The starting design is an antibody Fv modelled against 3-oxoacyl-ACP synthase from the Bacillus cereus group (possibly a single domain of it), with both chains touching the target.

Target sequence: MSTAEEKELIENMLLCYLLSEEEMLITYYEDGYLLSSYMTVVGIDQQNSAVICTDAFCNKMKLQFSNIIDVK

Starting design: VH: QVKLQQSGAEFVKAGASVKLSCKTSGYPFTRLHMHWVKQSPGQGLEWIGEIDAGDDETNYNQKFKGKATLTVDKSSSTAYMHLNSLTSEDSAVYYCTSTHPTTKSWGQGTTVTVSS VL: DIELTQSPLSLPVSLGDQASISCTSSQSLLLGKTFNPLHWYLQKPGQSPKLLIYTATHRASGVPDRFSGSGSGTDFTLKISRVEAADLGIYFCSQTKTDVVTFGGGTKLEIK

Folding the sequences together gives this model.
Amino acid sequence: MSTAEEKELIENMLLCYLLSEEEMLITYYEDGYLLSSYMTVVGIDQQNSAVICTDAFCNKMKLQFSNIIDVK
Amino acid sequence: QVKLQQSGAEFVKAGASVKLSCKTSGYPFTRLHMHWVKQSPGQGLEWIGEIDAGDDETNYNQKFKGKATLTVDKSSSTAYMHLNSLTSEDSAVYYCTSTHPTTKSWGQGTTVTVSS
Amino acid sequence: DIELTQSPLSLPVSLGDQASISCTSSQSLLLGKTFNPLHWYLQKPGQSPKLLIYTATHRASGVPDRFSGSGSGTDFTLKISRVEAADLGIYFCSQTKTDVVTFGGGTKLEIK
Repeated sequence: MSTAEEKELIENMLLCYLLSEEEMLITYYEDGYLLSSYMTVVGIDQQNSAVICTDAFCNKMKLQFSNIIDVK
Repeated sequence: QVKLQQSGAEFVKAGASVKLSCKTSGYPFTRLHMHWVKQSPGQGLEWIGEIDAGDDETNYNQKFKGKATLTVDKSSSTAYMHLNSLTSEDSAVYYCTSTHPTTKSWGQGTTVTVSS
Repeated sequence: DIELTQSPLSLPVSLGDQASISCTSSQSLLLGKTFNPLHWYLQKPGQSPKLLIYTATHRASGVPDRFSGSGSGTDFTLKISRVEAADLGIYFCSQTKTDVVTFGGGTKLEIK
């Protein structure tokens, strides 16, 4: 889990990746698993505090900000 | 790591149907996209279709619409492919594969042999 | 459908050689600035395919660094810096950009 400052940084980085259209390496929780994957940001759902991503195999994913640990 | 175990070889007559299975373990099944791939003699790979194990949504290669039907059973973490009206051209090795953002896994393959 | 054309179809090598395999797509696979959903698999004799490289350049877990992928858009290359016996088999490229997944015809890496 990120601190409040880390969460704000992650959200700002997601916006940067949305604008740059570049791959990011994202680390996140899913169902109790800690996972890292290359994805691209295709949308930000501010109302639901979520990011919409396309994974390496072109499947769409919706990730809650609260589950995101790191973005590089 | 997702592991995929496919059902055994099938030896069937033309005109029959077969239902192949692919049991998964190692990750929550409903997070997986399950794909099926045909490998014909001489090594060509053809994608048959996929099913999202979470919502049962399917997507088929047009060539296999009407031939293949994909389903899942969430309670057993198993994907199925039903092939109908078999001909000798359906003789092949059939693979299930799974995708998730962090993994791409293949089953060991199921050989289907169709006799006249 | 996006067609993938591999060359060569057969690549005879001696152990320790460098090897280079090409995959050309009928349409650009590029999405955004850097994303190319083009993947490489190795099928060793008697085995199912195994993922080597995903998204053109990223090695799958456990894949040695003598495997490298490059390219963008329509032209992609898999290189093996020093071929070992475990590398022999058939290499396939595959694209997942569109709803219909397609594969290249394969390149057989074999001993001279």

The structures are predictions, and each change in binding is judged by computation rather than measured at the bench. The prefixes H: and L: mark the antibody's heavy and light chains, unprefixed residues belong to the target, and numbering runs sequentially along each chain.

Target Phe57 lies among H:Thr99, H:Lys104, L:His39 and L:Thr96. Nearby, H:Pro101 of CDR-H3 rests against Met39, Asp55 and Met61. Two acidic patches are also engaged: H:Tyr27, H:Arg31 and H:His100 converge on Glu30, while L:Lys33, L:Thr34 and L:His58 meet the loop from Glu21 to Glu23.

The first candidate combines H:Thr102Asp with H:Lys104Leu, and predicted binding is reduced. The leucine lies against Phe57 as the lysine did, but the aspartate touches Ser37 where the threonine touched Leu35. Giving up that nonpolar contact may be the cost, though the two swaps cannot be separated.

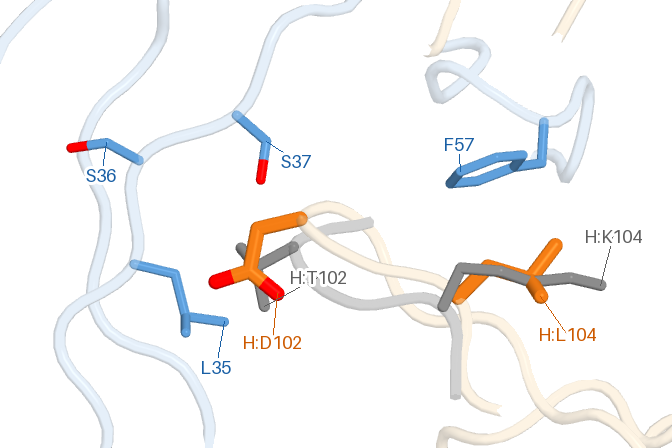
H:Thr102Asp and H:Lys104Leu near Leu35, Ser37 and Phe57, with old side chains gray, new ones orange and target residues blue. Each close-up shows one of several predicted models, with close polar atoms joined by dashes; some don't hold up in repeat predictions, and the text doesn't count them.

With L:His39Leu and L:Thr96Arg, predicted binding is essentially unchanged. The leucine keeps the contact with Phe57. The arginine moves to Cys58, giving up the threonine's packing and hydrogen bond at Phe57, while L:Leu51 comes against that ring and may compensate. Neither swap is kept.

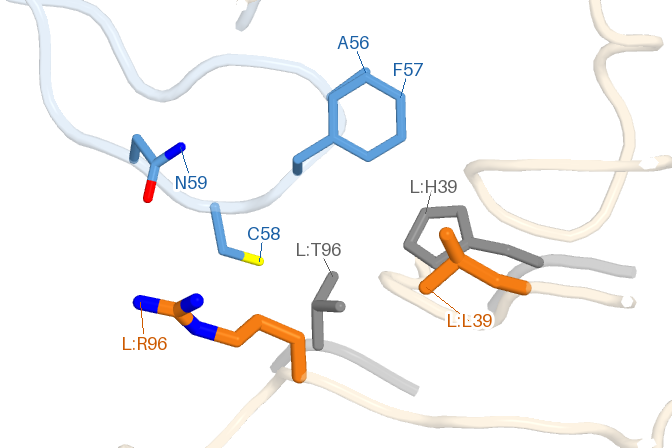
L:Thr96Arg and L:His39Leu beside target Ala56, Phe57 and Cys58.

Pairing H:Tyr27Trp with H:His33Leu is expected to hurt. The tryptophan still covers Tyr33 and Leu35 but lacks the tyrosine's hydrogen bond to Glu30, and the leucine hardly reaches Asn59, where the histidine rested. Either loss could matter.

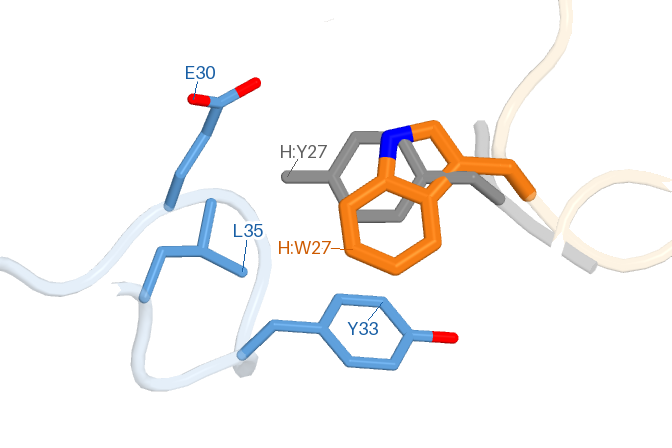
H:Tyr27Trp with target Glu30, Tyr33 and Leu35.

L:Phe35Tyr and L:His39Tyr together greatly reduce predicted binding. Both tyrosines add hydrogen bonds to the target backbone, L:Tyr35 at Asp55 and Cys58 and L:Tyr39 at Ala56, while L:Thr96 loses its hold on Phe57. The larger side chains may crowd this turn of the target. Extra hydrogen bonds do not guarantee a better fit.

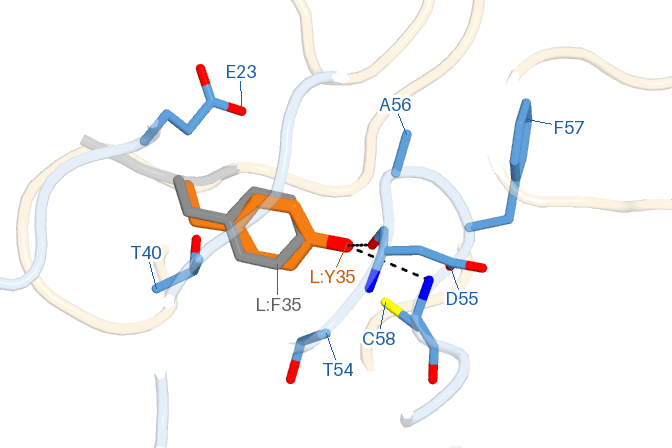
L:Phe35Tyr beside the target stretch from Thr54 to Cys58.

The next candidate carries H:Gly26Arg and L:Tyr54Arg, and predicted binding falls sharply. H:Arg26 finds no stable partner where the glycine grazed Tyr33. L:Arg54 keeps Tyr38, leaves Ala56 and forms a salt bridge with Glu23. Elsewhere, H:Tyr27 lets go of Glu30 and Tyr33, and L:Lys33 loses its backbone hydrogen bond to Glu21. These losses may outweigh the new charge pair.

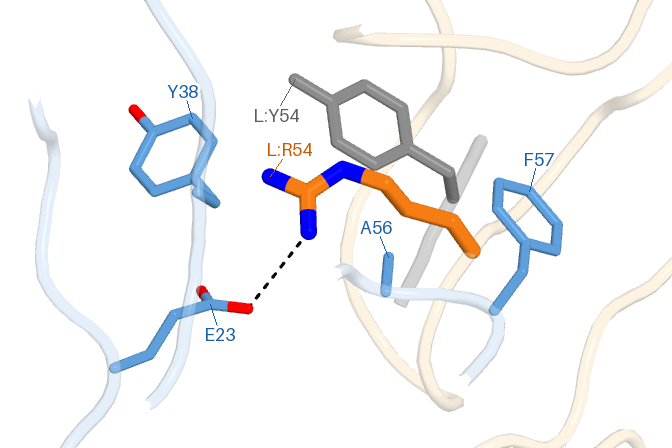
L:Tyr54Arg with target Glu23, Tyr38 and Ala56.

Combining H:Tyr27Trp with L:Lys33Asp is expected to hurt badly. Here the tryptophan does hydrogen-bond to Glu30. The aspartate, however, loses the lysine's backbone bond to Glu21 and puts a negative charge beside Glu22, so repulsion is a plausible cause. Hydrogen bonds from L:Thr34 to Glu23 and from H:Pro101 to Ser37 also disappear, and new ones to Asn59 and Lys60 apparently do not make up the difference.

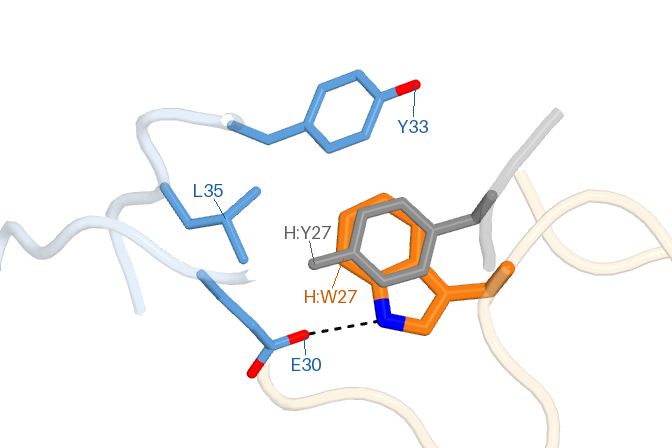
H:Tyr27Trp shown against target Glu30, Tyr33 and Leu35.

With H:Pro101Gly and L:Thr96His, predicted binding is improved. The glycine gives up the proline's packing and its bond to Ser37, and instead hydrogen-bonds through its backbone to Asp55 and the backbone of Ala56. Unlike proline, glycine has a backbone NH and turns freely, which may let the loop settle closer. L:His96 retains the threonine's contacts with Phe57, while H:His100 gains Met61 and L:His39 gains Ala56. Neither swap is tested alone, and both pass into the best design so far.

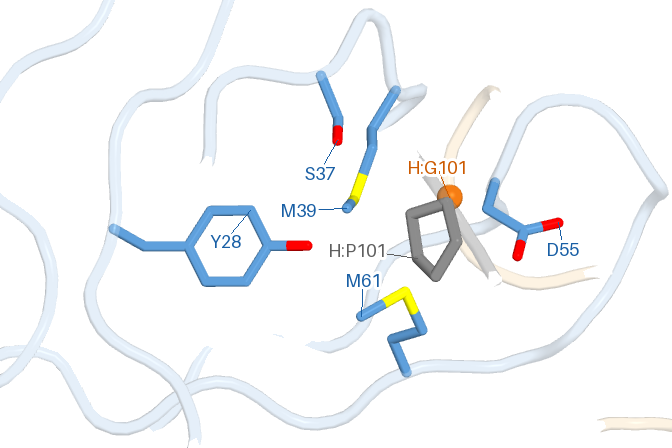
H:Pro101Gly among target Ser37, Met39, Asp55 and Met61.

On this new background, H:His100Tyr with L:Gly32Lys reduces predicted binding. The tyrosine preserves the hydrogen bond to Glu30 and the contact with Met61, and the lysine rests on Glu21, which the glycine only brushed. L:Thr34 slips off Glu22, but the contacts offer no clear explanation.

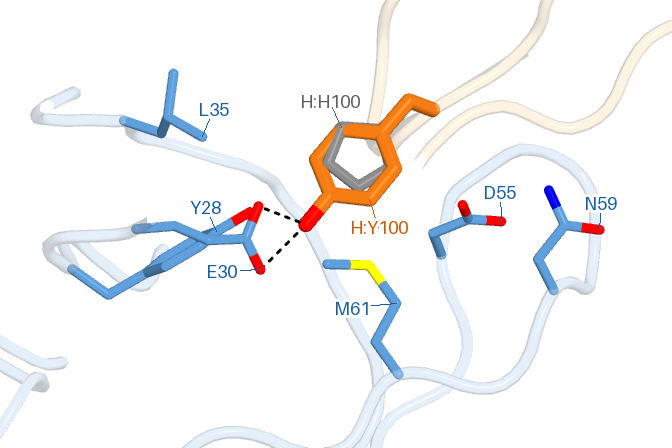
H:His100Tyr near target Glu30, Asn59 and Met61.

A candidate bearing L:Phe35Trp and L:Tyr54Arg shows a large drop in predicted binding. The tryptophan leaves Cys58 and extends to Thr40 and Asp55, and the arginine again pairs with Glu23. As in the earlier candidate with this arginine, H:Tyr27 loses Glu30 and Tyr33, and now the salt bridge from H:Arg31 to Asp31 breaks too. A gain on the light chain may be shifting the target away from the heavy chain.

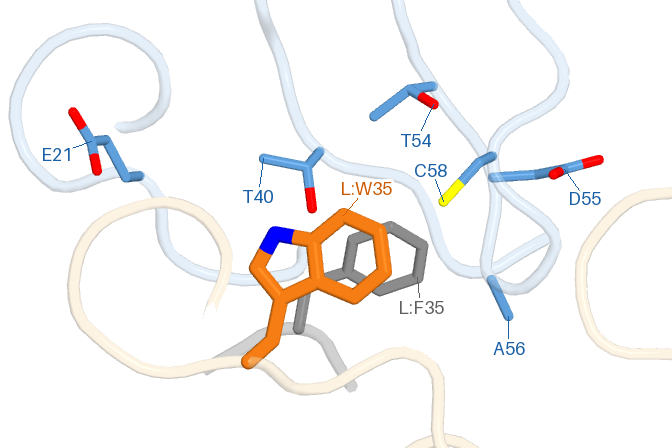
L:Phe35Trp with target Thr40, Thr54, Asp55, Ala56 and Cys58.

H:Thr102Asn and L:His58Lys leave predicted binding about the same. The asparagine stays on Ser37, where the threonine now sits, and adds a hydrogen bond to the Tyr38 backbone. The lysine replaces the histidine's hydrogen bond to Glu23 with a salt bridge. Packing lost by L:Thr34 and L:Tyr54 may offset these gains, and the swaps are set aside.

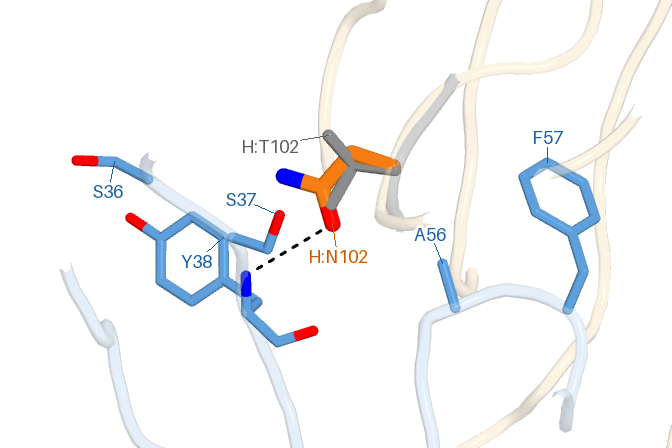
H:Thr102Asn beside target Ser36, Ser37 and Tyr38.

After H:Gly101Ala and L:His96Arg, predicted binding is effectively unchanged. Alanine makes the same backbone bonds to Asp55 and Ala56, suggesting that an available backbone matters more here than glycine's unusual flexibility. The arginine again leaves Phe57 for Cys58, and L:His39 loses Ala56, at no evident net cost. The glycine and histidine stay.

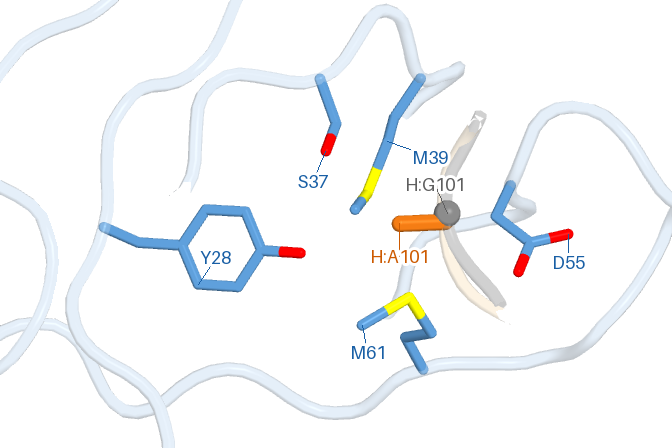
H:Gly101Ala among target Ser37, Met39, Asp55 and Met61.

Introducing L:His39Glu with L:His58Ile strongly reduces predicted binding. The glutamate keeps Phe57 but loses Ala56, and the isoleucine keeps Tyr38 but cannot hydrogen-bond to Glu23. Since the previous candidate tolerates the loss at Ala56, likelier causes are a negative charge against the nonpolar Phe57 ring and the missing partner for Glu23.

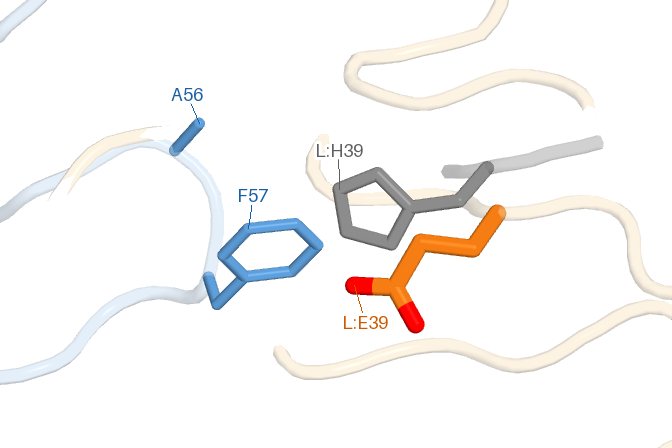
L:His39Glu next to target Ala56 and Phe57.

H:Thr102Asp and H:Lys104Leu are now tried on the best design so far, and predicted binding is improved. The aspartate touches Ser37 and the leucine Phe57, just as their predecessors do, so the contacts alone do not explain the gain. This same pair reduced predicted binding in the starting design. One reading is that H:Thr102 no longer has a Leu35 contact to lose, letting the benefit of a nonpolar neighbor for Phe57 show. Both swaps are carried forward.

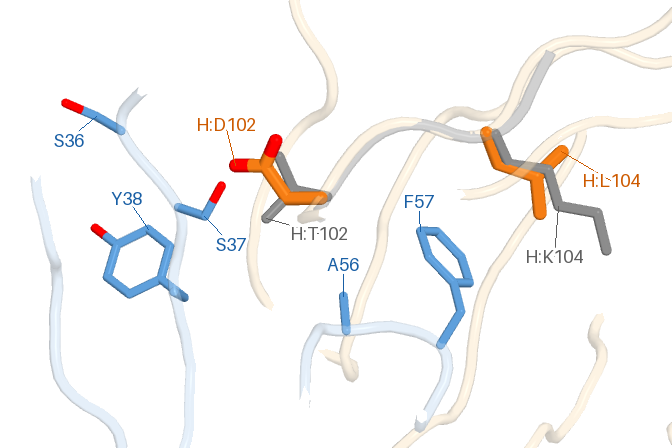
H:Thr102Asp and H:Lys104Leu with target Ser37, Tyr38 and Phe57.

The combination of H:Asp102Val and L:His58Ile is expected to hurt. Valine keeps the contact with Ser37, whereas isoleucine again forfeits the hydrogen bond to Glu23, and L:Tyr54 comes off Tyr38. Both candidates with this isoleucine share these losses, which suggests that Glu23 needs a polar partner here.

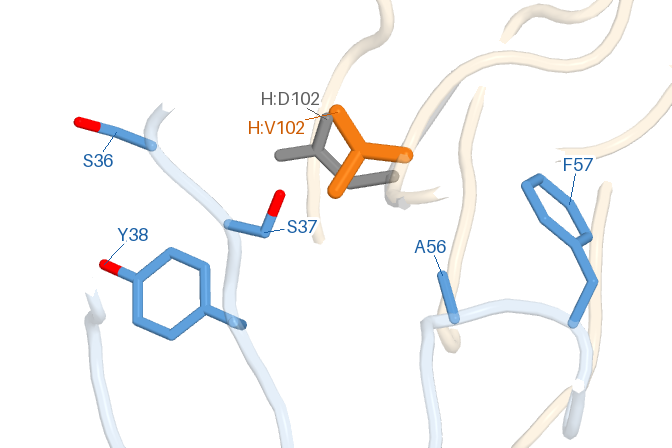
H:Asp102Val beside target Ser36, Ser37 and Tyr38.

With H:Gly26Leu and L:Tyr54Met, predicted binding stays roughly level. The leucine, like the glycine, only grazes Tyr33, and the methionine makes no lasting contact where the tyrosine met Tyr38 and Ala56. Light-chain packing at Cys58 and the bond from H:Gly101 to Ala56 are lost, perhaps balanced by new contacts at Glu23, Glu30 and Ser37. Neither swap is adopted.

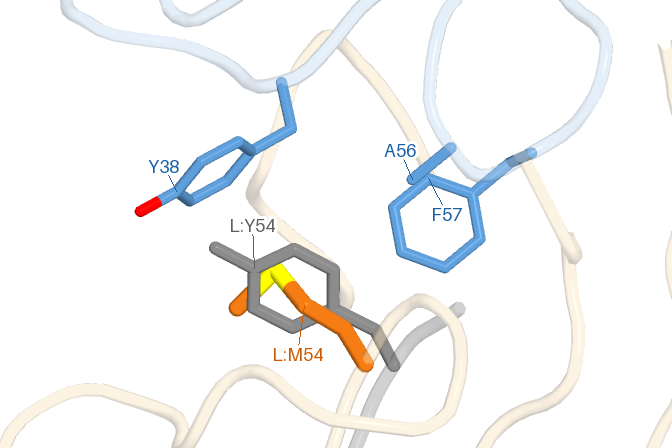
L:Tyr54Met near target Tyr38, Ala56 and Phe57.

The best design overall carries H:Pro101Gly, H:Thr102Asp, H:Lys104Leu and L:Thr96His. Its predicted binding is greatly improved over the start, and its interface is modelled with confidence.

Final design: VH: QVKLQQSGAEFVKAGASVKLSCKTSGYPFTRLHMHWVKQSPGQGLEWIGEIDAGDDETNYNQKFKGKATLTVDKSSSTAYMHLNSLTSEDSAVYYCTSTHGDTLSWGQGTTVTVSS VL: DIELTQSPLSLPVSLGDQASISCTSSQSLLLGKTFNPLHWYLQKPGQSPKLLIYTATHRASGVPDRFSGSGSGTDFTLKISRVEAADLGIYFCSQHKTDVVTFGGGTKLEIK

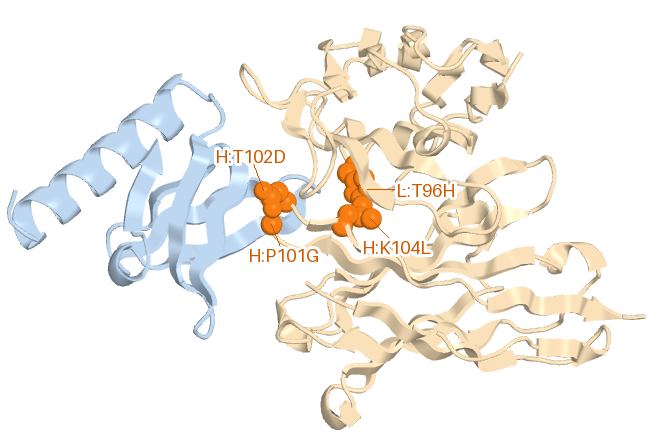
The whole final complex, with the target pale blue, the antibody pale orange and side chains that differ from the start as orange spheres.

The predictions favor a binder that closes around the target stretch from Asp55 to Asn59 while holding both acidic patches. At the center, they favor glycine or alanine at H:101, with a backbone free to bond to Asp55 and Ala56, and they surround Phe57 with H:Thr99, H:Leu104, L:His39 and L:His96. H:Asp102 and H:Leu104 are favored as a pair, but only once H:Gly101 and L:His96 are present, so a rejected swap can deserve another try after its neighbors change.

At the edges, the predictions favor keeping H:Tyr27, H:Arg31 and H:His100 as donors to Glu30, and histidine or lysine at L:58 for Glu23. The swaps to avoid, each inferred from paired changes, are acids at L:33 or L:39, larger rings at H:27, L:35 or L:39, arginine at L:54 and isoleucine at L:58. A new hydrogen bond or salt bridge should always be weighed against what the rest of the interface gives up.